# Fitting a helical minibinder to a bacterial transcriptional repressor

The starting design is a 74-residue minibinder that lays its second and third helices against a bacterial transcriptional repressor. Nothing here comes from an experiment: all structures and effects on binding are computed.

Target sequence: MDNLQEKNYRKSKQRQKILGILKSTKSHPTASWIYDKLKPGFPSLSLGNVYRNLSILVEQGCIQELKFGSTFDRYDGNVNPHYHFICESCGAIKDIEIEHNDELNRKVEAATNYRVKNHRLEFFGCCDECMN

Starting binder: SRAARRRRNPGHIMKWLREVQRLLDISPDDKYFKKHWAKSLSRILEPIRRRDLPPADRRRALDMLKELAIRAAQ

This is the structural model for those sequences.
Amino acid sequence: MDNLQEKNYRKSKQRQKILGILKSTKSHPTASWIYDKLKPGFPSLSLGNVYRNLSILVEQGCIQELKFGSTFDRYDGNVNPHYHFICESCGAIKDIEIEHNDELNRKVEAATNYRVKNHRLEFFGCCDECMN
Amino acid sequence: SRAARRRRNPGHIMKWLREVQRLLDISPDDKYFKKHWAKSLSRILEPIRRRDLPPADRRRALDMLKELAIRAAQ
Repeated sequence: MDNLQEKNYRKSKQRQKILGILKSTKSHPTASWIYDKLKPGFPSLSLGNVYRNLSILVEQGCIQELKFGSTFDRYDGNVNPHYHFICESCGAIKDIEIEHNDELNRKVEAATNYRVKNHRLEFFGCCDECMN
Repeated sequence: SRAARRRRNPGHIMKWLREVQRLLDISPDDKYFKKHWAKSLSRILEPIRRRDLPPADRRRALDMLKELAIRAAQ
């Protein structure tokens, strides 16, 4: 095995660790949180490397980027259709535990002549921790 | 309650600003990160200007935002 194959293996190892973290959590972490989590096991890891790997994973469709207007972009390892709630007080992003409503797509198709692939819904308000 | 909401709003914005400061400290030479962050900082200016915070908290947040924006642009 030559040095190029070893270097490609190490690059893939960092990206697979990032993917594994995102598949194992529902917290919708930031790039900085992921960096902090991985840095002990990868002492040469840079924040730029984390952002680059996240961009690759988004392009590959393995994760999604949540752009809800916050200062920090958030990342979600669940690429299956589901909905999010955003707390306007604390910035928390939470999965909503209701069934994805595919009938919305059919309603739009019935009202138009468009073919609908998917839809997204975000709900904004105040979470239970901020109301208390 | 109004009191609980007021405490959390200043803490939330200040938490975000402190995290930006930390990231700029650990990545001082990362051009990709600094350019990304300069744009992001402008997005929180609007809530500060809208008086969603008590005046003392608004001043503190605005001062910190200005300092961090200068650092991010370097």

On the binder's helix 2, Glu19 hydrogen-bonds to target Ser32, Arg22 forms a salt bridge with target Asp36, and Leu23 and Ile26 cover a patch that includes target Leu47 and Tyr35. On helix 3, Tyr32 and Phe33 meet target Tyr51. A target loop carrying Thr71 and Phe72 touches both helices, including binder Trp16, Trp37, Ser40 and Ile44. Each trial makes one mutation in the parent sequence, the best design so far.

## 1. Trp16Met

What does Trp16Met do to target engagement?

Prediction: Engagement probably weakens.

Trp16, on helix 2, rests against target Thr71. With methionine, the binder cannot be placed reliably, so its new contacts are unknown. The broad, rigid indole may provide support that a thin, flexible chain cannot. Tryptophan stays.

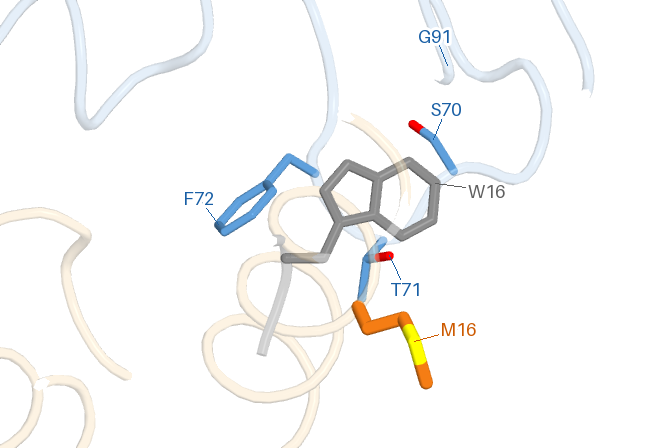
Trp16Met overlaid on the parent's pose, with the old side chain gray, the new one orange, and target Ser70, Thr71, Phe72 and Gly91 blue. These views use one predicted model apiece and draw its polar contacts as dashes; the text counts only contacts that most of the models share.

## 2. Glu19Gln

With Glu19Gln, would the binder hold the target more firmly?

Prediction: No, the expected hold is less firm.

Binder Glu19 hydrogen-bonds to target Ser32 and touches Phe72, but lies near the target's negatively charged Asp36. Glutamine removes that like charge, yet yields no dependable pose. The carboxylate's value as a hydrogen-bond acceptor may outweigh any repulsion, and glutamate remains.

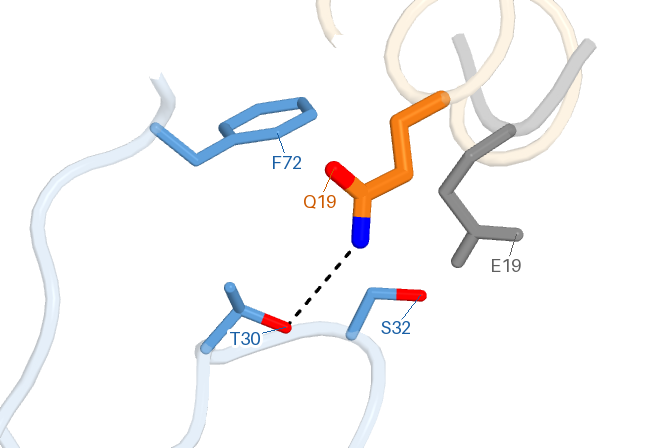
Glu19Gln beside target Thr30, Ser32 and Phe72.

## 3. Asn9His

Does binding rise after Asn9His?

Prediction: No, computed binding stays about flat.

Position 9 lies in a binder loop, where neither asparagine nor histidine keeps a lasting contact with the target. The new ring apparently finds no partner, and the parent sequence is unchanged.

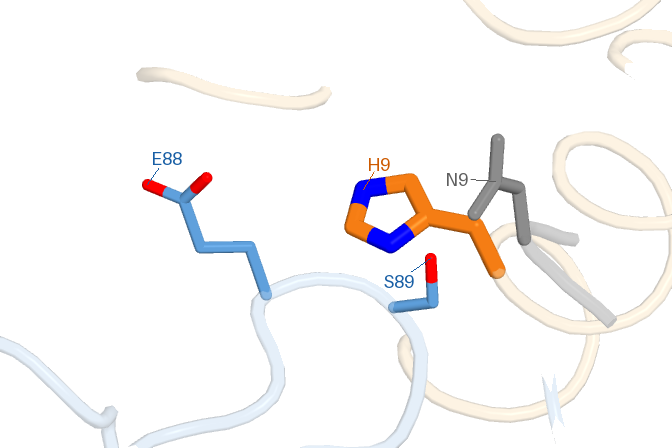
Asn9His with target Glu88 and Ser89.

## 4. His12Arg

How does His12Arg affect engagement?

Prediction: Engagement is probably unchanged.

His12, early in helix 2, leans on target Cys90, and arginine does the same. Its extra reach and positive charge bring no new salt bridge, which may explain the tie. Histidine is retained.

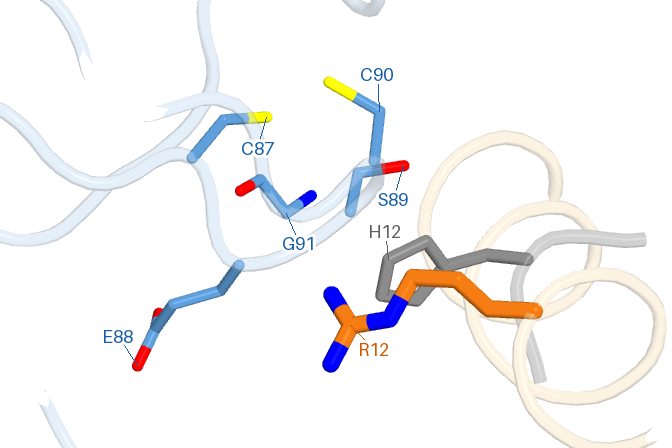
His12Arg beside the target stretch from Cys87 to Gly91.

## 5. His12Asn

Would His12Asn give a firmer hold?

Prediction: No, the modelled hold is about as firm as before.

The smaller asparagine loses the contact with target Cys90 at no evident cost. Together with the arginine result, this suggests that the contact contributes little. The parent sequence keeps His12.

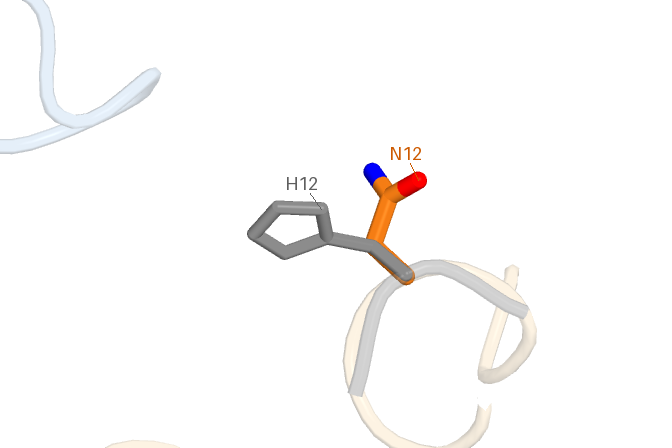
His12Asn, with the old binder overlaid on the new pose and no target residue near enough to draw.

## 6. Asn9Gln

Does Asn9Gln increase binding?

Prediction: No, predicted binding remains level.

Glutamine, one methylene longer, just grazes target Ser89, where asparagine has no steady partner. Elsewhere, binder Lys39 gains a salt bridge with target Asp73. These additions bring no clear benefit, and the mutation is set aside.

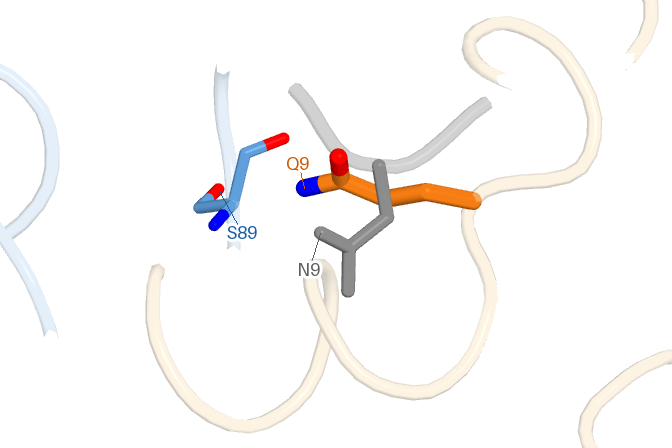
Asn9Gln near target Ser89.

## 7. Trp37Leu

What follows for engagement from Trp37Leu?

Prediction: Engagement is probably far stronger.

Trp37, on helix 3, presses against target Phe72, whereas leucine makes no lasting target contact. The pose shifts, however, and binder Ile26 now reaches target Leu47. One reading is that the bulky indole keeps the helices from settling well, so a residue can touch the target and still be in the way. Leu37 joins the parent sequence.

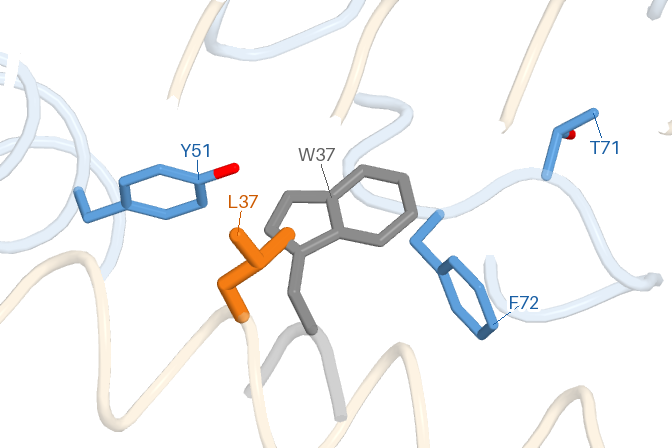
Trp37Leu with target Tyr51, Thr71 and Phe72.

## 8. Glu19Thr

Would the binder grip more tightly with Glu19Thr?

Prediction: No, the predicted grip is looser.

Threonine lies against target Phe72 and removes the like charge near target Asp36, but gives up glutamate's hydrogen bond to target Ser32. Both neutral replacements fare worse, suggesting that this site suits glutamate's combination of reach and strong hydrogen bonding. Glu19 stays.

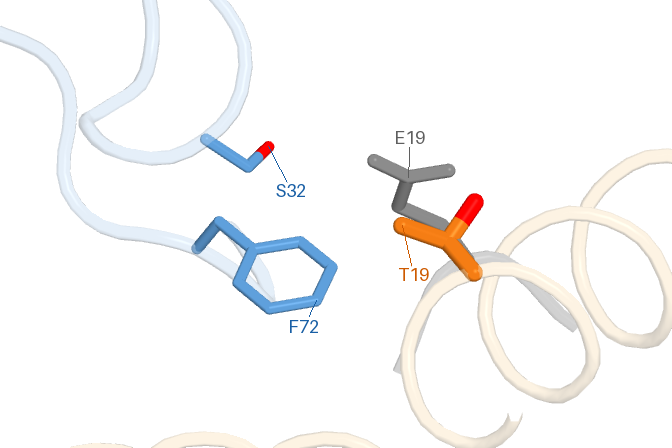
Glu19Thr beside target Ser32 and Phe72.

## 9. Phe33Leu

Does binding go up with Phe33Leu?

Prediction: No, computed binding falls steeply.

From helix 3, both side chains touch target Leu47 and Tyr51, so the contact partners alone do not explain the drop. A flat aromatic ring may cover this hydrophobic patch more fully than branched leucine can. Phenylalanine is kept.

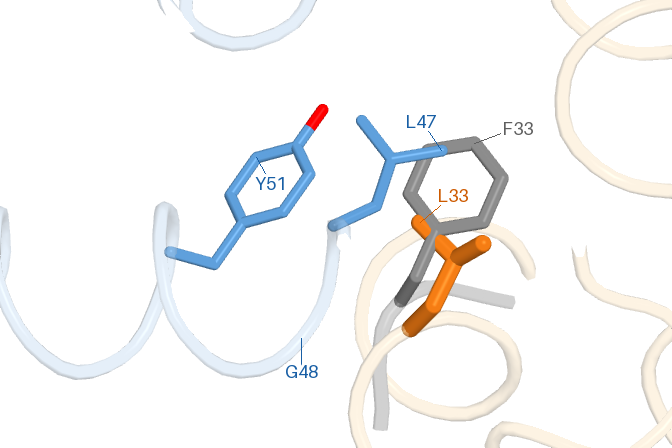
Phe33Leu against target Leu47, Gly48 and Tyr51.

## 10. Ile44Tyr

How does engagement respond to Ile44Tyr?

Prediction: It probably stays much the same.

In this parent sequence, Ile44 on helix 3 only brushes target Ser70. Tyrosine lies against target Thr71 and hydrogen-bonds to its backbone, while binder Asp30 gains a hydrogen bond to the backbone of target Leu47. The cost of taking polar groups out of water may offset these gains. Isoleucine remains.

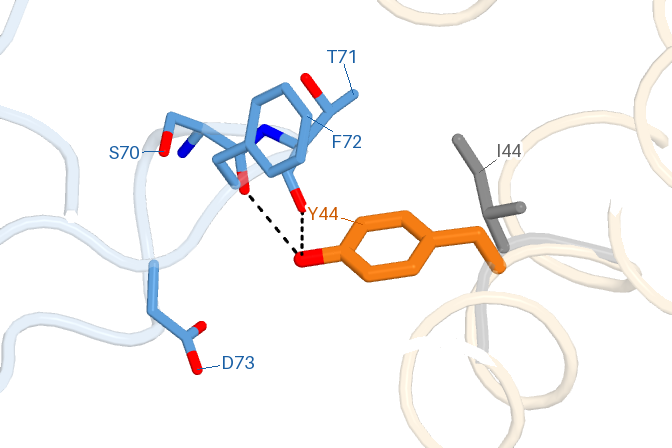
Ile44Tyr beside target Ser70, Thr71, Phe72 and Asp73.

## 11. Arg22Lys

With Arg22Lys, would the target be held more firmly?

Prediction: No, the expected hold is far weaker.

Arg22 on helix 2 forms a salt bridge with target Asp36, which lysine scarcely reaches. Positive charge alone seems insufficient: arginine's longer reach and forked guanidinium group probably suit this carboxylate better. Arginine stays.

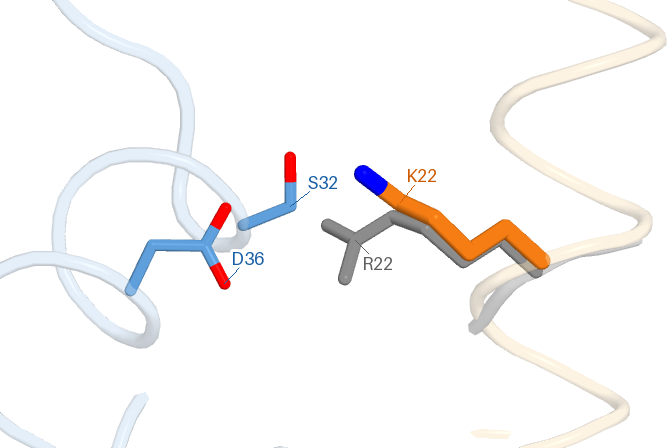
Arg22Lys with target Ser32 and Asp36.

## 12. Ser40Thr

Does Ser40Thr raise binding?

Prediction: No, modelled binding is about level.

Ser40 on helix 3 sits against target Phe72, and threonine touches that ring only lightly. It keeps a hydroxyl and adds one methyl group, apparently a small enough change to tolerate. Serine is retained.

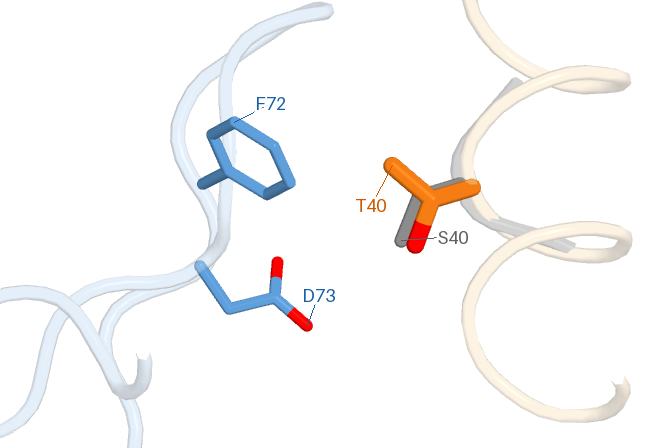
Ser40Thr near target Phe72 and Asp73.

## 13. Arg6Asp

What is the consequence of Arg6Asp for engagement?

Prediction: There is probably no real change.

Arg6 on helix 1 has no consistent target partner in this parent sequence, and aspartate merely skims target Ser89. Tolerance of a full charge reversal suggests a peripheral position. The mutation is not carried forward.

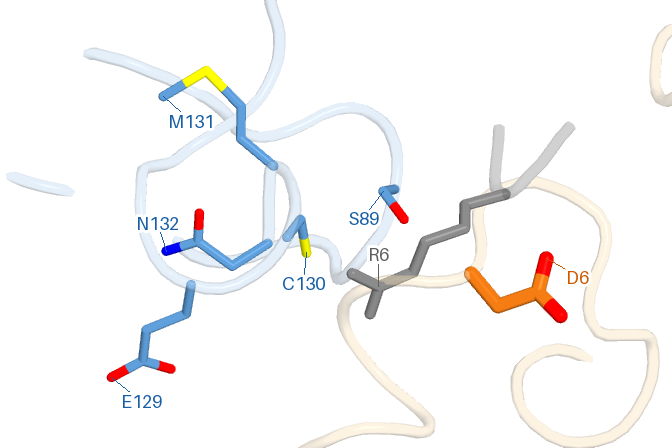
Arg6Asp with target Ser89 and the stretch from Glu129 to Asn132.

## 14. Pro47Lys

Would Pro47Lys make the binder hold on more firmly?

Prediction: Yes, the computed hold is firmer.

Binder Pro47, in helix 3, makes no steady target contact. Lysine hydrogen-bonds to the backbone of target Gly69 and lies along Thr71. Binder Lys39 also gains a salt bridge with target Asp73, while binder Arg43 meets target Thr71 and hydrogen-bonds to the Ser70 backbone.

Proline lacks the backbone NH that a regular helix uses, so the benefit may come from a better-formed helix as well as from lysine's own contacts. Lys47 enters the parent sequence.

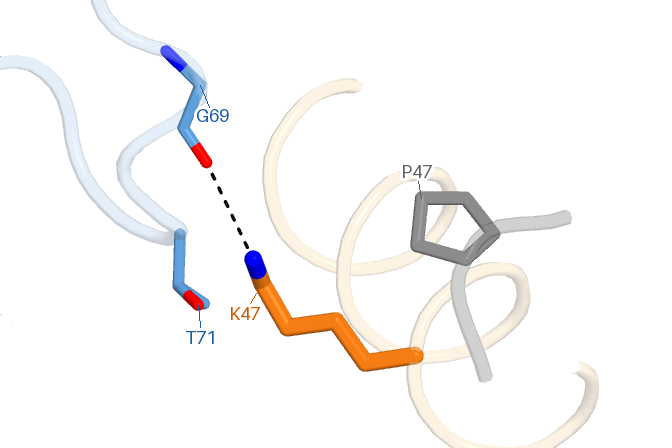
Pro47Lys beside target Gly69 and Thr71.

## 15. His36Leu

Is binding higher after His36Leu?

Prediction: No, predicted binding falls.

Both residues rest on target Tyr51 from helix 3. Elsewhere, binder Arg43 loses a hydrogen bond to the backbone of target Thr71, while binder Arg51 gains one to that of target Ser89. This may be a poor exchange, or histidine's flat ring may fit the tyrosine better. His36 stays.

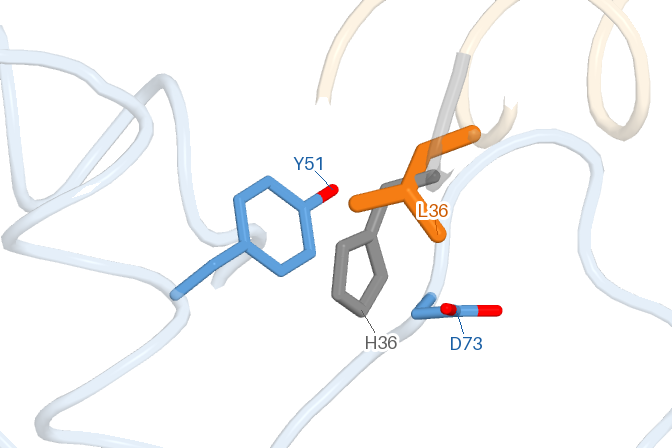
His36Leu with target Tyr51 and Asp73.

## 16. Ile44Ser

What happens to engagement with Ile44Ser?

Prediction: It probably weakens.

Binder Ile44 now rests on target Thr71, a contact that serine loses. Binder Lys39, Ser40 and Arg43 also lose their respective contacts with target Asp73, Phe72 and Ser70, although binder Leu23 gains one with Phe72. Since tyrosine is tolerated in an earlier parent sequence, position 44 seems to need enough bulk to seat helix 3 on this loop. Isoleucine is kept.

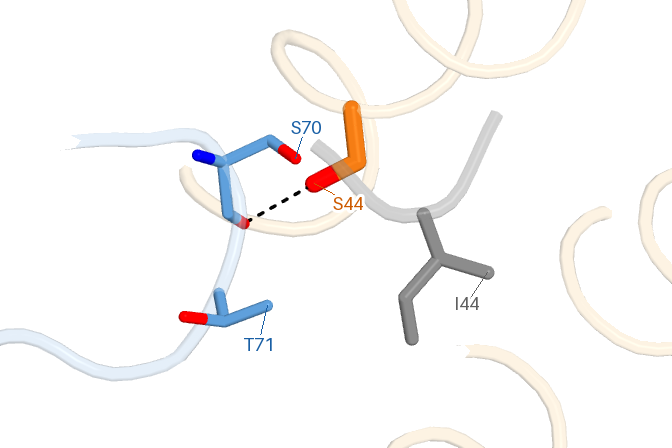
Ile44Ser near target Ser70 and Thr71.

## 17. Phe33Gln

Would the hold be firmer with Phe33Gln?

Prediction: No, it is expected to be less firm.

Glutamine still touches target Leu47 but loses target Tyr51, and binder Ile26 slips off Leu47. With both a polar and an aliphatic replacement faring worse, the aromatic ring looks like the useful feature. Phe33 remains.

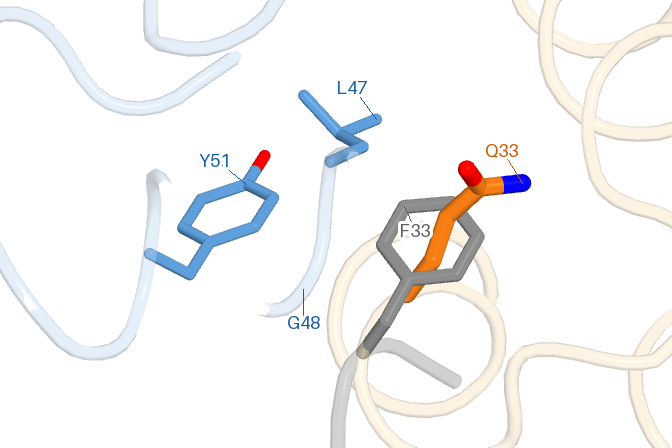
Phe33Gln with target Leu47, Gly48 and Tyr51.

## 18. Ser40Asn

Does binding increase after Ser40Asn?

Prediction: No, computed binding stays about the same.

Serine and asparagine both hydrogen-bond to the backbone of target Thr71 and lie against target Phe72. Either compact polar side chain appears to serve, and the parent sequence keeps serine.

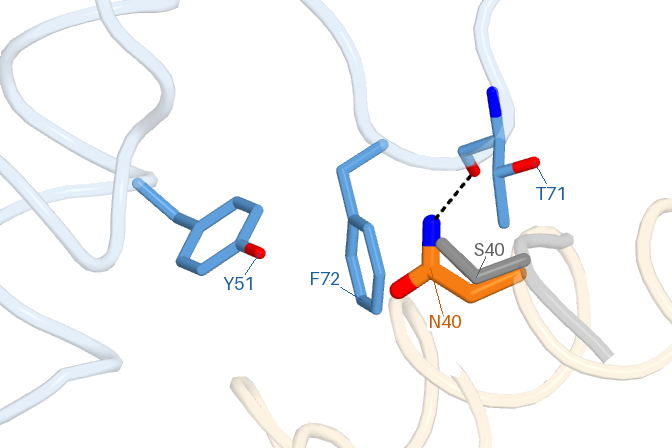
Ser40Asn beside target Tyr51, Thr71 and Phe72.

## What this target wants from a binder

The best design in the series carries Trp37Leu and Pro47Lys, and is predicted to bind far better than the starting design.

Final binder: SRAARRRRNPGHIMKWLREVQRLLDISPDDKYFKKHLAKSLSRILEKIRRRDLPPADRRRALDMLKELAIRAAQ

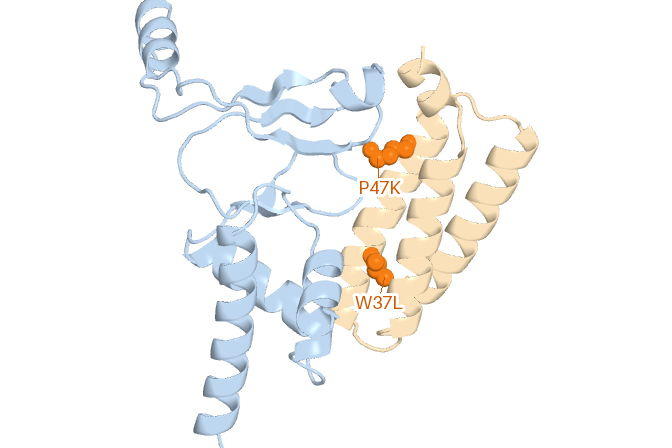
The whole final complex, with the target pale blue, the binder pale orange, and the side chains changed by Trp37Leu and Pro47Lys as orange spheres.

On the binder's helix 2, the predictions favor tryptophan at 16 against target Thr71 and Phe72, glutamate at 19 for target Ser32, and arginine at 22 for target Asp36. Even the conservative mutations Glu19Gln and Arg22Lys fare worse. Binder Leu23 and Ile26 add hydrophobic contact with target Leu47, although no trial varies them.

On helix 3, the predictions favor phenylalanine at 33 over target Leu47 and Tyr51, with histidine at 36 beside that tyrosine. They prefer leucine to tryptophan at 37, accept compact polar residues at 40, and favor a sizeable side chain at 44. Lysine at 47 reaches the target loop from Gly69 to Asp73, alongside binder Lys39 and Arg43. Binder positions 6, 9 and 12 appear indifferent to the mutations tried.

The predictions argue against losing the rings at binder positions 16, 33 and 36, shrinking 44 to serine, or leaving tryptophan at 37 and proline at 47. They favor side chains that seem to let both helices settle on the target, even where that means giving up a direct contact.